# Mutating a minibinder against a PemK/MazF family toxin

The target is a type II toxin-antitoxin system PemK/MazF family toxin from the Terrabacteria group: MIRQGEIYLCKAIRSSGDTKKRPALVISEDRRNYYSSTVLIVPFTSRIDQLAATRVLISTGEGGLERDSVAMCDLITTVKQSLLERGPYGGAISRAALSKIQEGIMIAIGVY

The starting design is an 85-residue minibinder: MSKEELVDFYLEQASVVLSAIKSGKNSNTNMEILDFLEILAKRILKKAPDNKEIRDFYDEVKKANEDADVEKLVSRFVKILRKLQ

Predicted starting complex, target first:
């Protein structure tokens, strides 16, 4: 039962070139999350010095994050739900935080 | 996202960028910072189309190149956003 705004540890996606697990926000809506074997995720990085319009700072505690983290909205991707492990870290992120990430996604796809 | 929410969000983002520049920890090029400012200013201007300060800032950033004083521009953007809060 994966819900929008929850953060999971996501297995590396070979095609992305990433070899390590990393925290990922589930951004897909709950209707898709319930019926599909796949979800849309936005991965996090701990590199807070690389902010951009599509790279959104999310504070410690949101969704159970243990440190300030940057949502890389330009790296939104589809993953099988089976790639989402150890989670959710906590409850869904706040509506305010979700809106910031949705803004970053809109910018990434040219809606601004 | 309301204008007020967007202003608060972009103030947070711009403040982090400014802090990184001032501390020597900035990993962005000047053109990346200019692109960041242009996008954010455009988004604010859509929500506040009558604001002369944002309009003038947006126009200046659009004309800027790699030689621009990006610390000064980011600082100015932060000040503008604080006034809008």
């Amino acid at each position: 039962m994966i819900r929008q705004g929850e953060i999971y540890l996501c297995k590396a996606i070979r095609s992305s070139g990433d070899t390590k697990k990393r925290p990922a926000l589930v951004i897909s809506e709950d209707r898709r999350n319930y019926y599909s074997s796949t979800v849309l995720i936005v991965p996090f990085t701990s590199r807070i010095d690389q902010l951009a319009a599509t790279r959104v700072l999310i504070s410690t505690g949101e969704g159970g994050l243990e440190r300030d983290s940057v949502a890389m909205c330009d790296l939104i991707t589809t993953v099988k739900q089976s790639l989402l492990e150890r989670g959710p870290y906590g409850g869904a992120i706040s509506r305010a935080a979700l809106s910031k990430i949705q803004e970053g996604i809109m910018i990434a796809i040219g809606v601004y | 996202m309301s204008k007020e929410e967007l202003v608060d969000f972009y103030l947070e983002q711009a403040s982090v960028v400014l802090s990184a520049i001032k501390s020597g920890k900035n990993s962005n090029t000047n053109m990346e910072i200019l692109d960041f400012l242009e996008i954010l200013a455009k988004r604010i201007l859509k929500k506040a189309p009558d604001n002369k300060e944002i309009r003038d800032f947006y126009d200046e950033v659009k004309k800027a190149n790699e030689d621009a004083d990006v610390e000064k521009l980011v600082s100015r953007f932060v000040k503008i956003l604080r006034k809008l809060q």

The site runs from target Asp49, Leu51, Ala52 and Ala53, across a strand carrying Arg55, Val56 and Leu57, to a helix bearing Ser99, Lys100, Glu103 and Ile107, with Tyr112 beyond it. The binder covers this surface with its first two helices and the loop between them. All structures and binding effects here come from computation, with no measurements behind them. Each mutant is built on, and compared with, the best design so far.

## Asn26Tyr

Relative to the starting design, Asn26Tyr makes the predicted interaction much stronger. Binder Asn26, in the loop, has no steady partner, whereas tyrosine reaches target Leu51. Binder Val17 and Ala20 replace Val16 against that leucine, and binder Ser27 gains a backbone-to-backbone hydrogen bond with target Asp49. Burying the leucine probably accounts for much of the gain, and Tyr26 is carried forward.

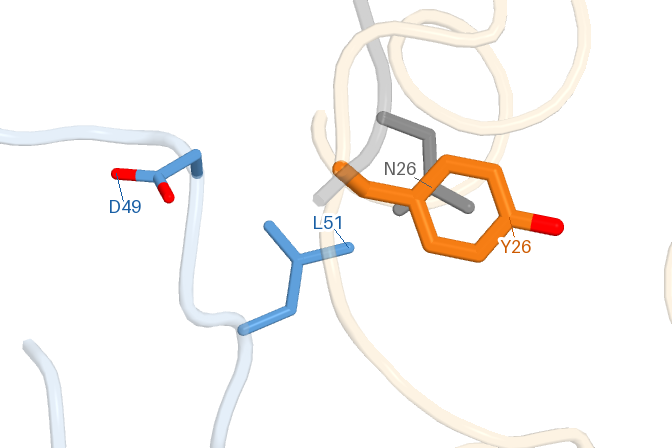
Asn26Tyr beside target Asp49 and Leu51, with the old side chain gray, the new one orange and target residues blue. Dashes in these pictures mark polar contacts in a single prediction; the description keeps to bonds found in a majority of the models.

## Met1Glu

Under Met1Glu, predicted affinity drops sharply. The methionine rests against target Ser99 and Lys100, while glutamate gives up that packing and puts a negative charge near target Glu103. Repulsion and lost packing probably both contribute, so Met1 stays.

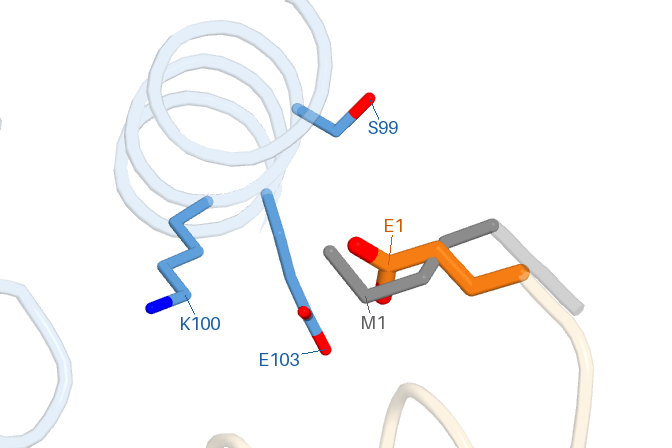
Met1Glu with target Ser99, Lys100 and Glu103.

## Tyr10Trp

The computed verdict on Tyr10Trp is worse binding. In the binder's first helix, Tyr10 hydrogen-bonds to target Glu103. Tryptophan lies against target Glu103 and Ile107 without making that bond, apparently a poor trade in this design.

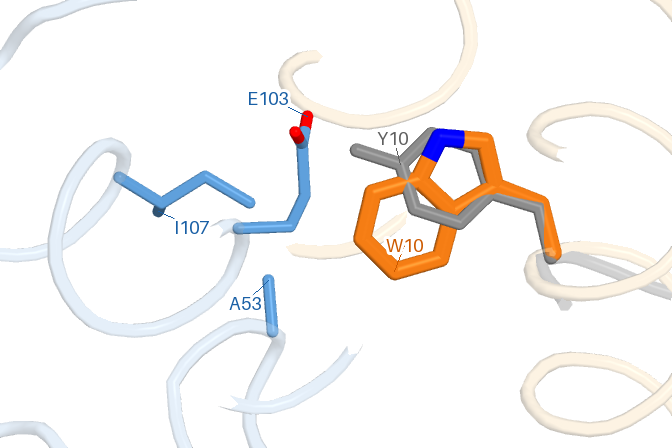
Tyr10Trp with target Ala53, Glu103 and Ile107.

## Arg43Asn

The predicted consequence of Arg43Asn is roughly preserved binding. Arg43, in the binder's second helix, forms a salt bridge with target Glu103 and touches target Tyr112. Asparagine keeps the tyrosine contact and hydrogen-bonds to the glutamate, suggesting that the positive charge is dispensable. The mutation is not kept.

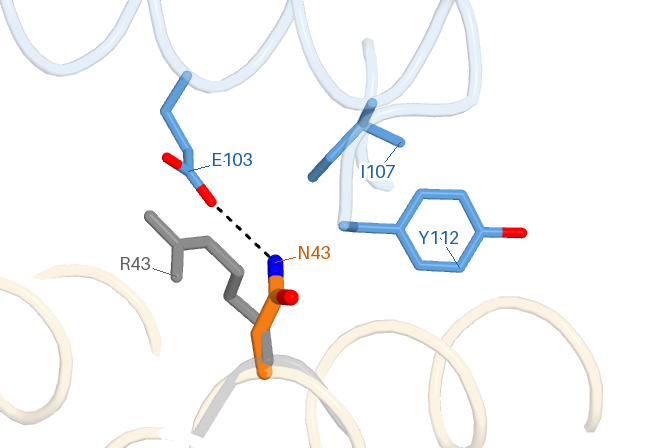
Arg43Asn with target Glu103, Ile107 and Tyr112.

## Phe9Arg

Compared with the best design so far, Phe9Arg makes the modelled interaction much weaker. The ring, on the first helix, sits against target Val56, Lys100 and Glu103. Arginine gains a hydrogen bond to target Ser99 and a salt bridge with Glu103 but leaves Val56, and binder Met1 and Leu6 lose their packing. Lysine and glutamate have nonpolar stems, which may be why a ring suits this charged-looking patch.

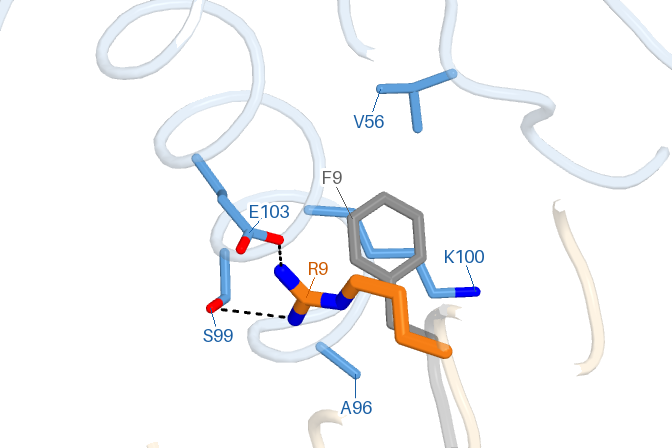
Phe9Arg with target Val56, Ser99, Lys100 and Glu103.

## Phe9Lys/Ile39Leu

With Phe9Lys/Ile39Leu, expected affinity falls steeply. The pair removes the binder's Phe9 ring and reshapes its Ile39, which lies against target Ile107 and Tyr112. The mutant cannot be placed reliably on the target, so there are no new contacts to interpret, and neither mutation can be singled out.

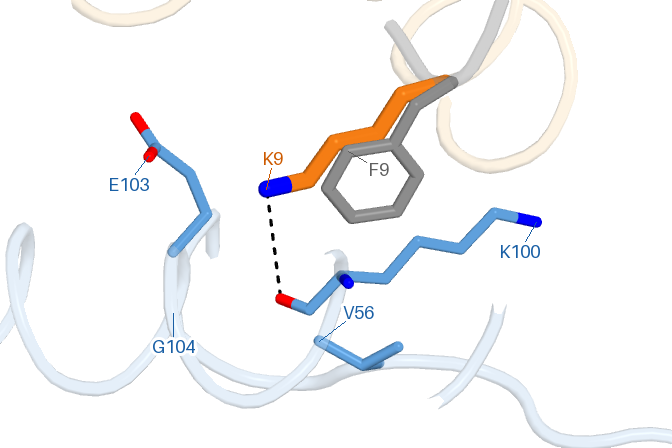
Phe9Lys with target Val56, Lys100, Glu103 and Gly104.

## Ser27Ala/Phe36Leu

For Ser27Ala/Phe36Leu, the predicted verdict is about steady binding. Alanine loses the serine side chain's hydrogen bond to target Asp49 but keeps the bond between the backbones. In the second helix, leucine touches target Leu51 and Ala52, where phenylalanine touches Ala52 and Ala53. The changes may both be mild or may cancel, and neither is kept.

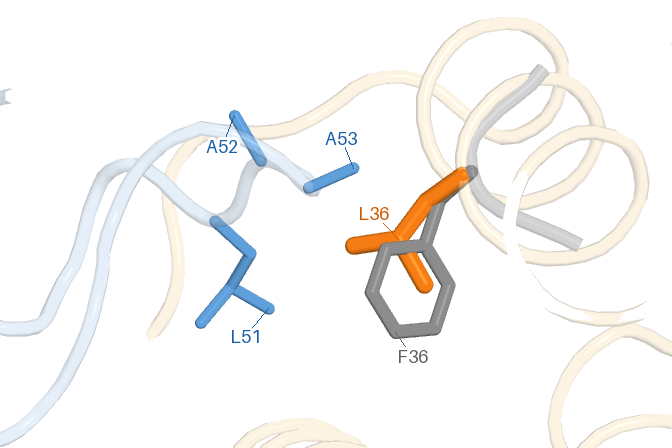
Phe36Leu with target Leu51, Ala52 and Ala53.

## Arg43Glu

The computed consequence of Arg43Glu is weakened binding. Contact with target Tyr112 survives, but the salt bridge to target Glu103 gives way to two neighboring negative charges. Since neutral asparagine is tolerated here, repulsion is a likelier cause than the missing bridge.

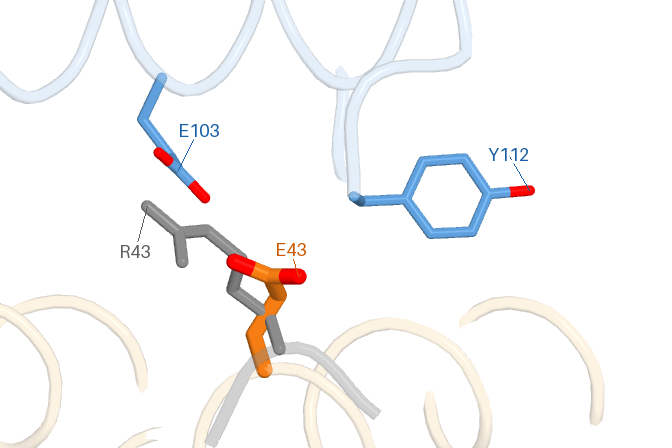
Arg43Glu with target Glu103 and Tyr112.

## Ser27His/Arg43Tyr

Against the best design so far, Ser27His/Arg43Tyr makes the predicted interaction far weaker. Rings replace both the serine that bonds to target Asp49 and the arginine that pairs with target Glu103. Either might be hard to accommodate, but with no dependable model of the bound mutant the cause stays open.

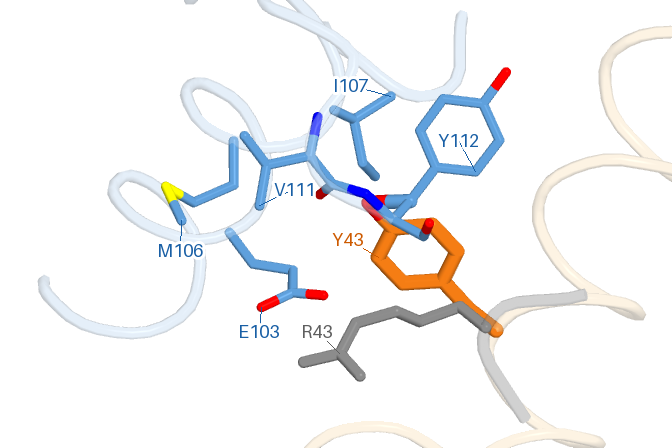
Arg43Tyr with target Glu103, Met106, Ile107, Val111 and Tyr112.

## Asn28Trp

Under Asn28Trp, modelled affinity moves far downward. Binder Asn28, in the loop, touches target Leu51 and hydrogen-bonds to its backbone. Tryptophan contacts target Gln50 and Leu51 without that bond. Binder Ala20 and Tyr26 also come off the leucine, and binder Ser27 loses its backbone-to-backbone bond with target Asp49, so the bulky ring seems to displace the loop.

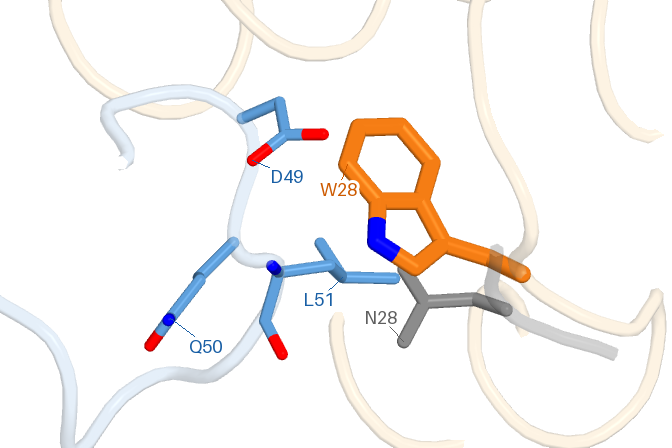
Asn28Trp with target Asp49, Gln50 and Leu51.

## Asn28Ile

The verdict on Asn28Ile is much worse predicted binding. Isoleucine only grazes target Leu51, and its side chain cannot hydrogen-bond. Binder Ser27 loses its bonds to target Asp49, and binder Ala20 leaves target Leu51. A branched, nonpolar residue appears to unsettle this loop.

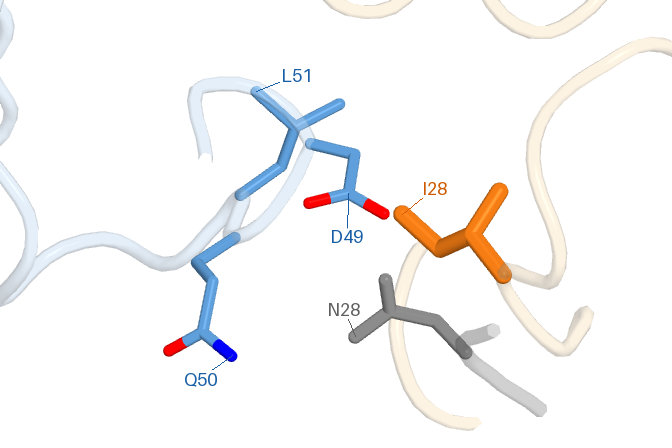
Asn28Ile with target Asp49, Gln50 and Leu51.

## Asn28Lys

The expected consequence of Asn28Lys is strengthened binding. Local contacts do not explain it, since lysine gives up the asparagine's hold on target Leu51 and sits near the like charge of target Arg55. The benefit may arise along the first helix, where binder Glu12 now meets target Leu57, while binder Gln13 meets target Val56 and moves its hydrogen bond from the backbone of target Arg55 to that of Leu57. Lys28 is carried forward with Tyr26.

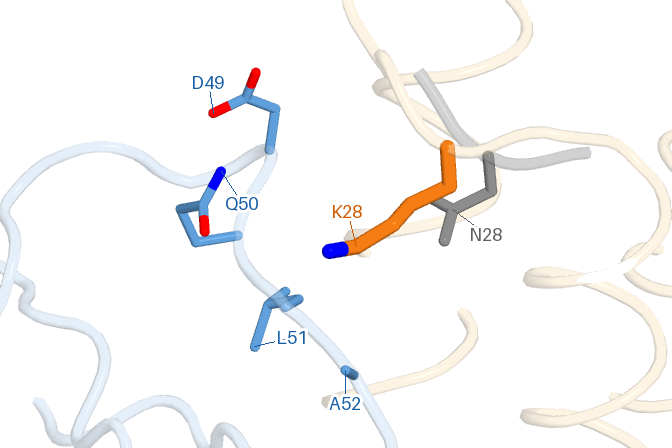
Asn28Lys with target Asp49, Gln50, Leu51 and Ala52.

## Val17Tyr/Leu40Phe

Relative to that updated design, Val17Tyr/Leu40Phe makes the computed interaction much weaker. Both positions keep their partners, target Leu51 and Ala53 respectively, and tyrosine adds a hydrogen bond to the backbone of target Ala52. However, binder Tyr26 leaves target Asp49 and binder Lys42 leaves target Tyr112. One or both larger side chains may prop the interface apart.

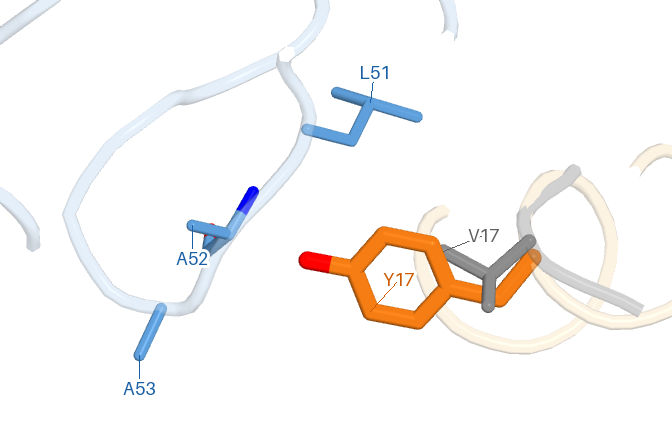
Val17Tyr with target Leu51, Ala52 and Ala53.

## Tyr26Ala

With Tyr26Ala, predicted affinity falls a long way. In the best design so far, binder Tyr26 lies against target Asp49 and hydrogen-bonds to the backbone of target Leu51. Alanine makes no lasting contact, and binder Val17 also loses the leucine. This supports reading the tyrosine as an anchor for the loop.

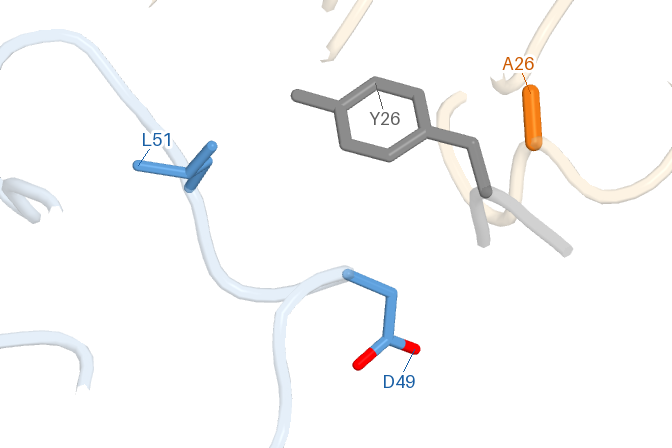
Tyr26Ala with target Asp49 and Leu51.

## Phe9Leu/Ser27Arg

The modelled verdict on Phe9Leu/Ser27Arg is greatly worsened binding. Leucine still touches target Lys100 and Glu103 but misses Val56, and binder Gln13 loses its grip on the target strand. Arginine merely brushes target Asp49, to which the serine hydrogen-bonds. Two parts of the interface suffer together, so their shares cannot be separated.

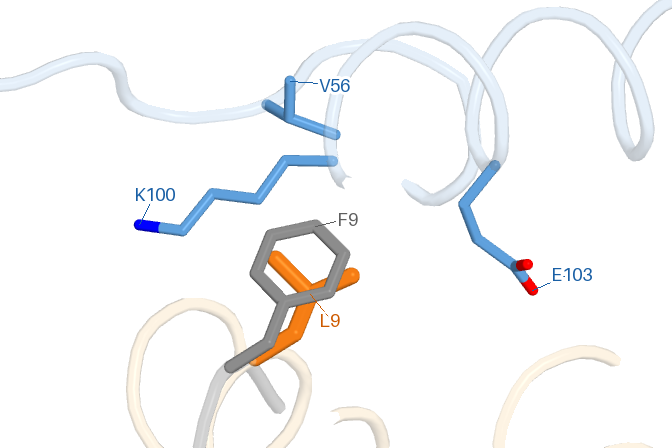
Phe9Leu with target Val56, Lys100 and Glu103.

## Phe36Met/Arg43Leu

The predicted consequence of Phe36Met/Arg43Leu is stronger binding. Flexible methionine reaches target Ala52 and Ala53, where phenylalanine in this background touches only Ala52. Leucine gives up the salt bridge with target Glu103, keeps target Tyr112 and adds Ile107. Binder Tyr10 also loses its bond to the glutamate, so improved nonpolar fit seems to outweigh the polar losses. Neither mutation is tested alone, and both are carried forward.

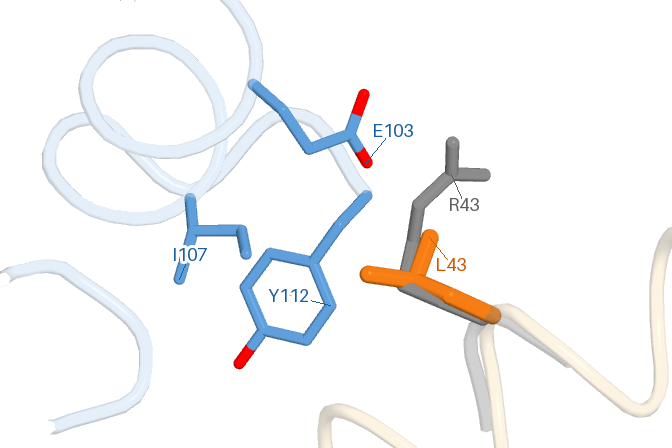
Arg43Leu with target Glu103, Ile107 and Tyr112.

## Lys42Phe

Compared with the best design so far, Lys42Phe makes the expected interaction far weaker. Either side chain touches target Tyr112 from the second helix, but with phenylalanine present, binder Ile39 loses that tyrosine and binder Met36 loses target Ala53. The ring may make its contact at its neighbors' expense.

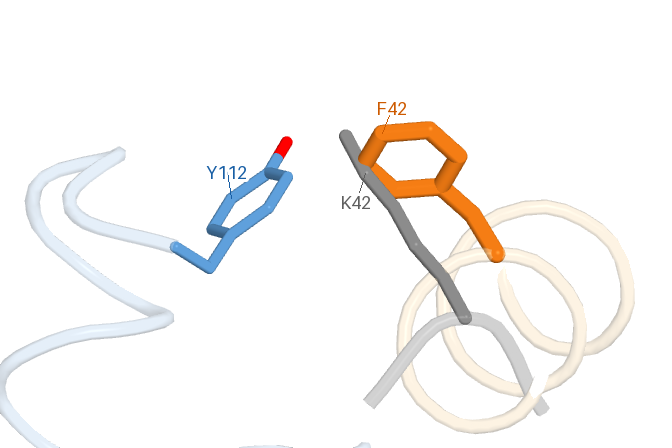
Lys42Phe with target Tyr112.

## Asp35Phe

Under Asp35Phe, computed affinity drops sharply. Binder Asp35, in the second helix, has no stable target contact, and phenylalanine only skims target Tyr112. The contacts do not explain a loss this large.

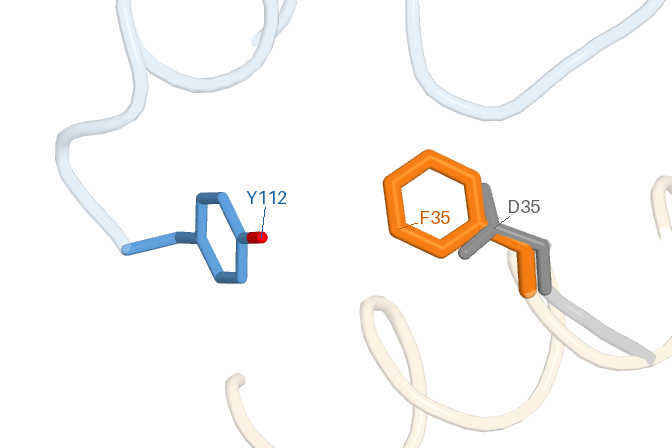
Asp35Phe with target Tyr112.

## Phe9Val/Leu40Gln

For Phe9Val/Leu40Gln, the predicted verdict is much worse binding. Valine is far smaller than the ring that meets target Val56, Lys100 and Glu103, and glutamine puts a polar group in place of the leucine against target Ala53. Lost nonpolar packing is plausible, but the mutant has no trustworthy bound arrangement in which to check it.

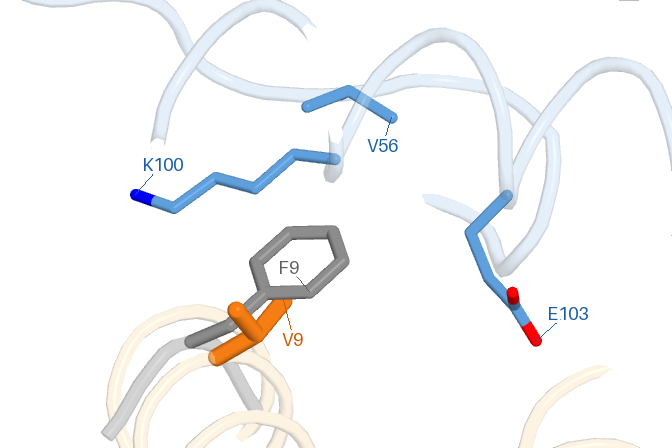
Phe9Val with target Val56, Lys100 and Glu103.

## The final design: Asn26Tyr/Asn28Lys/Phe36Met/Arg43Leu

The best design overall has this sequence: MSKEELVDFYLEQASVVLSAIKSGKYSKTNMEILDMLEILAKLILKKAPDNKEIRDFYDEVKKANEDADVEKLVSRFVKILRKLQ

It is predicted to bind far better than the starting design, and its interface is modelled with confidence.

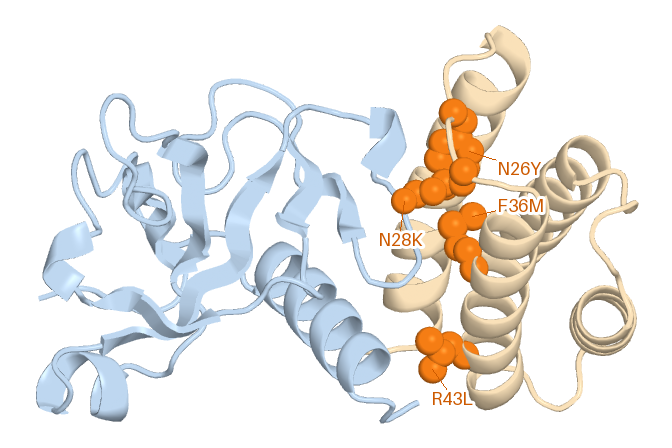
The final complex, with the target pale blue, the binder pale orange and side chains that differ from the start as orange spheres.

## What this target wants from a binder

Around target Asp49 and Leu51, the predictions favor tyrosine at binder position 26, with binder Val16 and Val17 covering the leucine and a small residue at 27. At binder position 28, lysine does better than asparagine, perhaps indirectly, while tryptophan and isoleucine do much worse.

In the middle, they favor binder Phe9 against target Val56, Lys100 and Glu103. Every mutant that replaces it fares much worse, although only arginine is tested alone. Nearby, binder Met1 touches target Ser99, binder Glu12 pairs with target Lys100, and binder Gln13 bonds to the backbone of target Leu57.

Along the second helix, they favor nonaromatic, nonpolar side chains: binder Met36, Ile39, Leu40 and Leu43 cover target Ala52, Ala53, Ile107 and Tyr112, with binder Lys42 and Lys46 also holding that tyrosine. A salt bridge to target Glu103 appears optional. The predictions argue against glutamate near it at binder positions 1 or 43, and against tryptophan at 10, phenylalanine at 35 or 42, or aromatic rings at 17 and 40 together.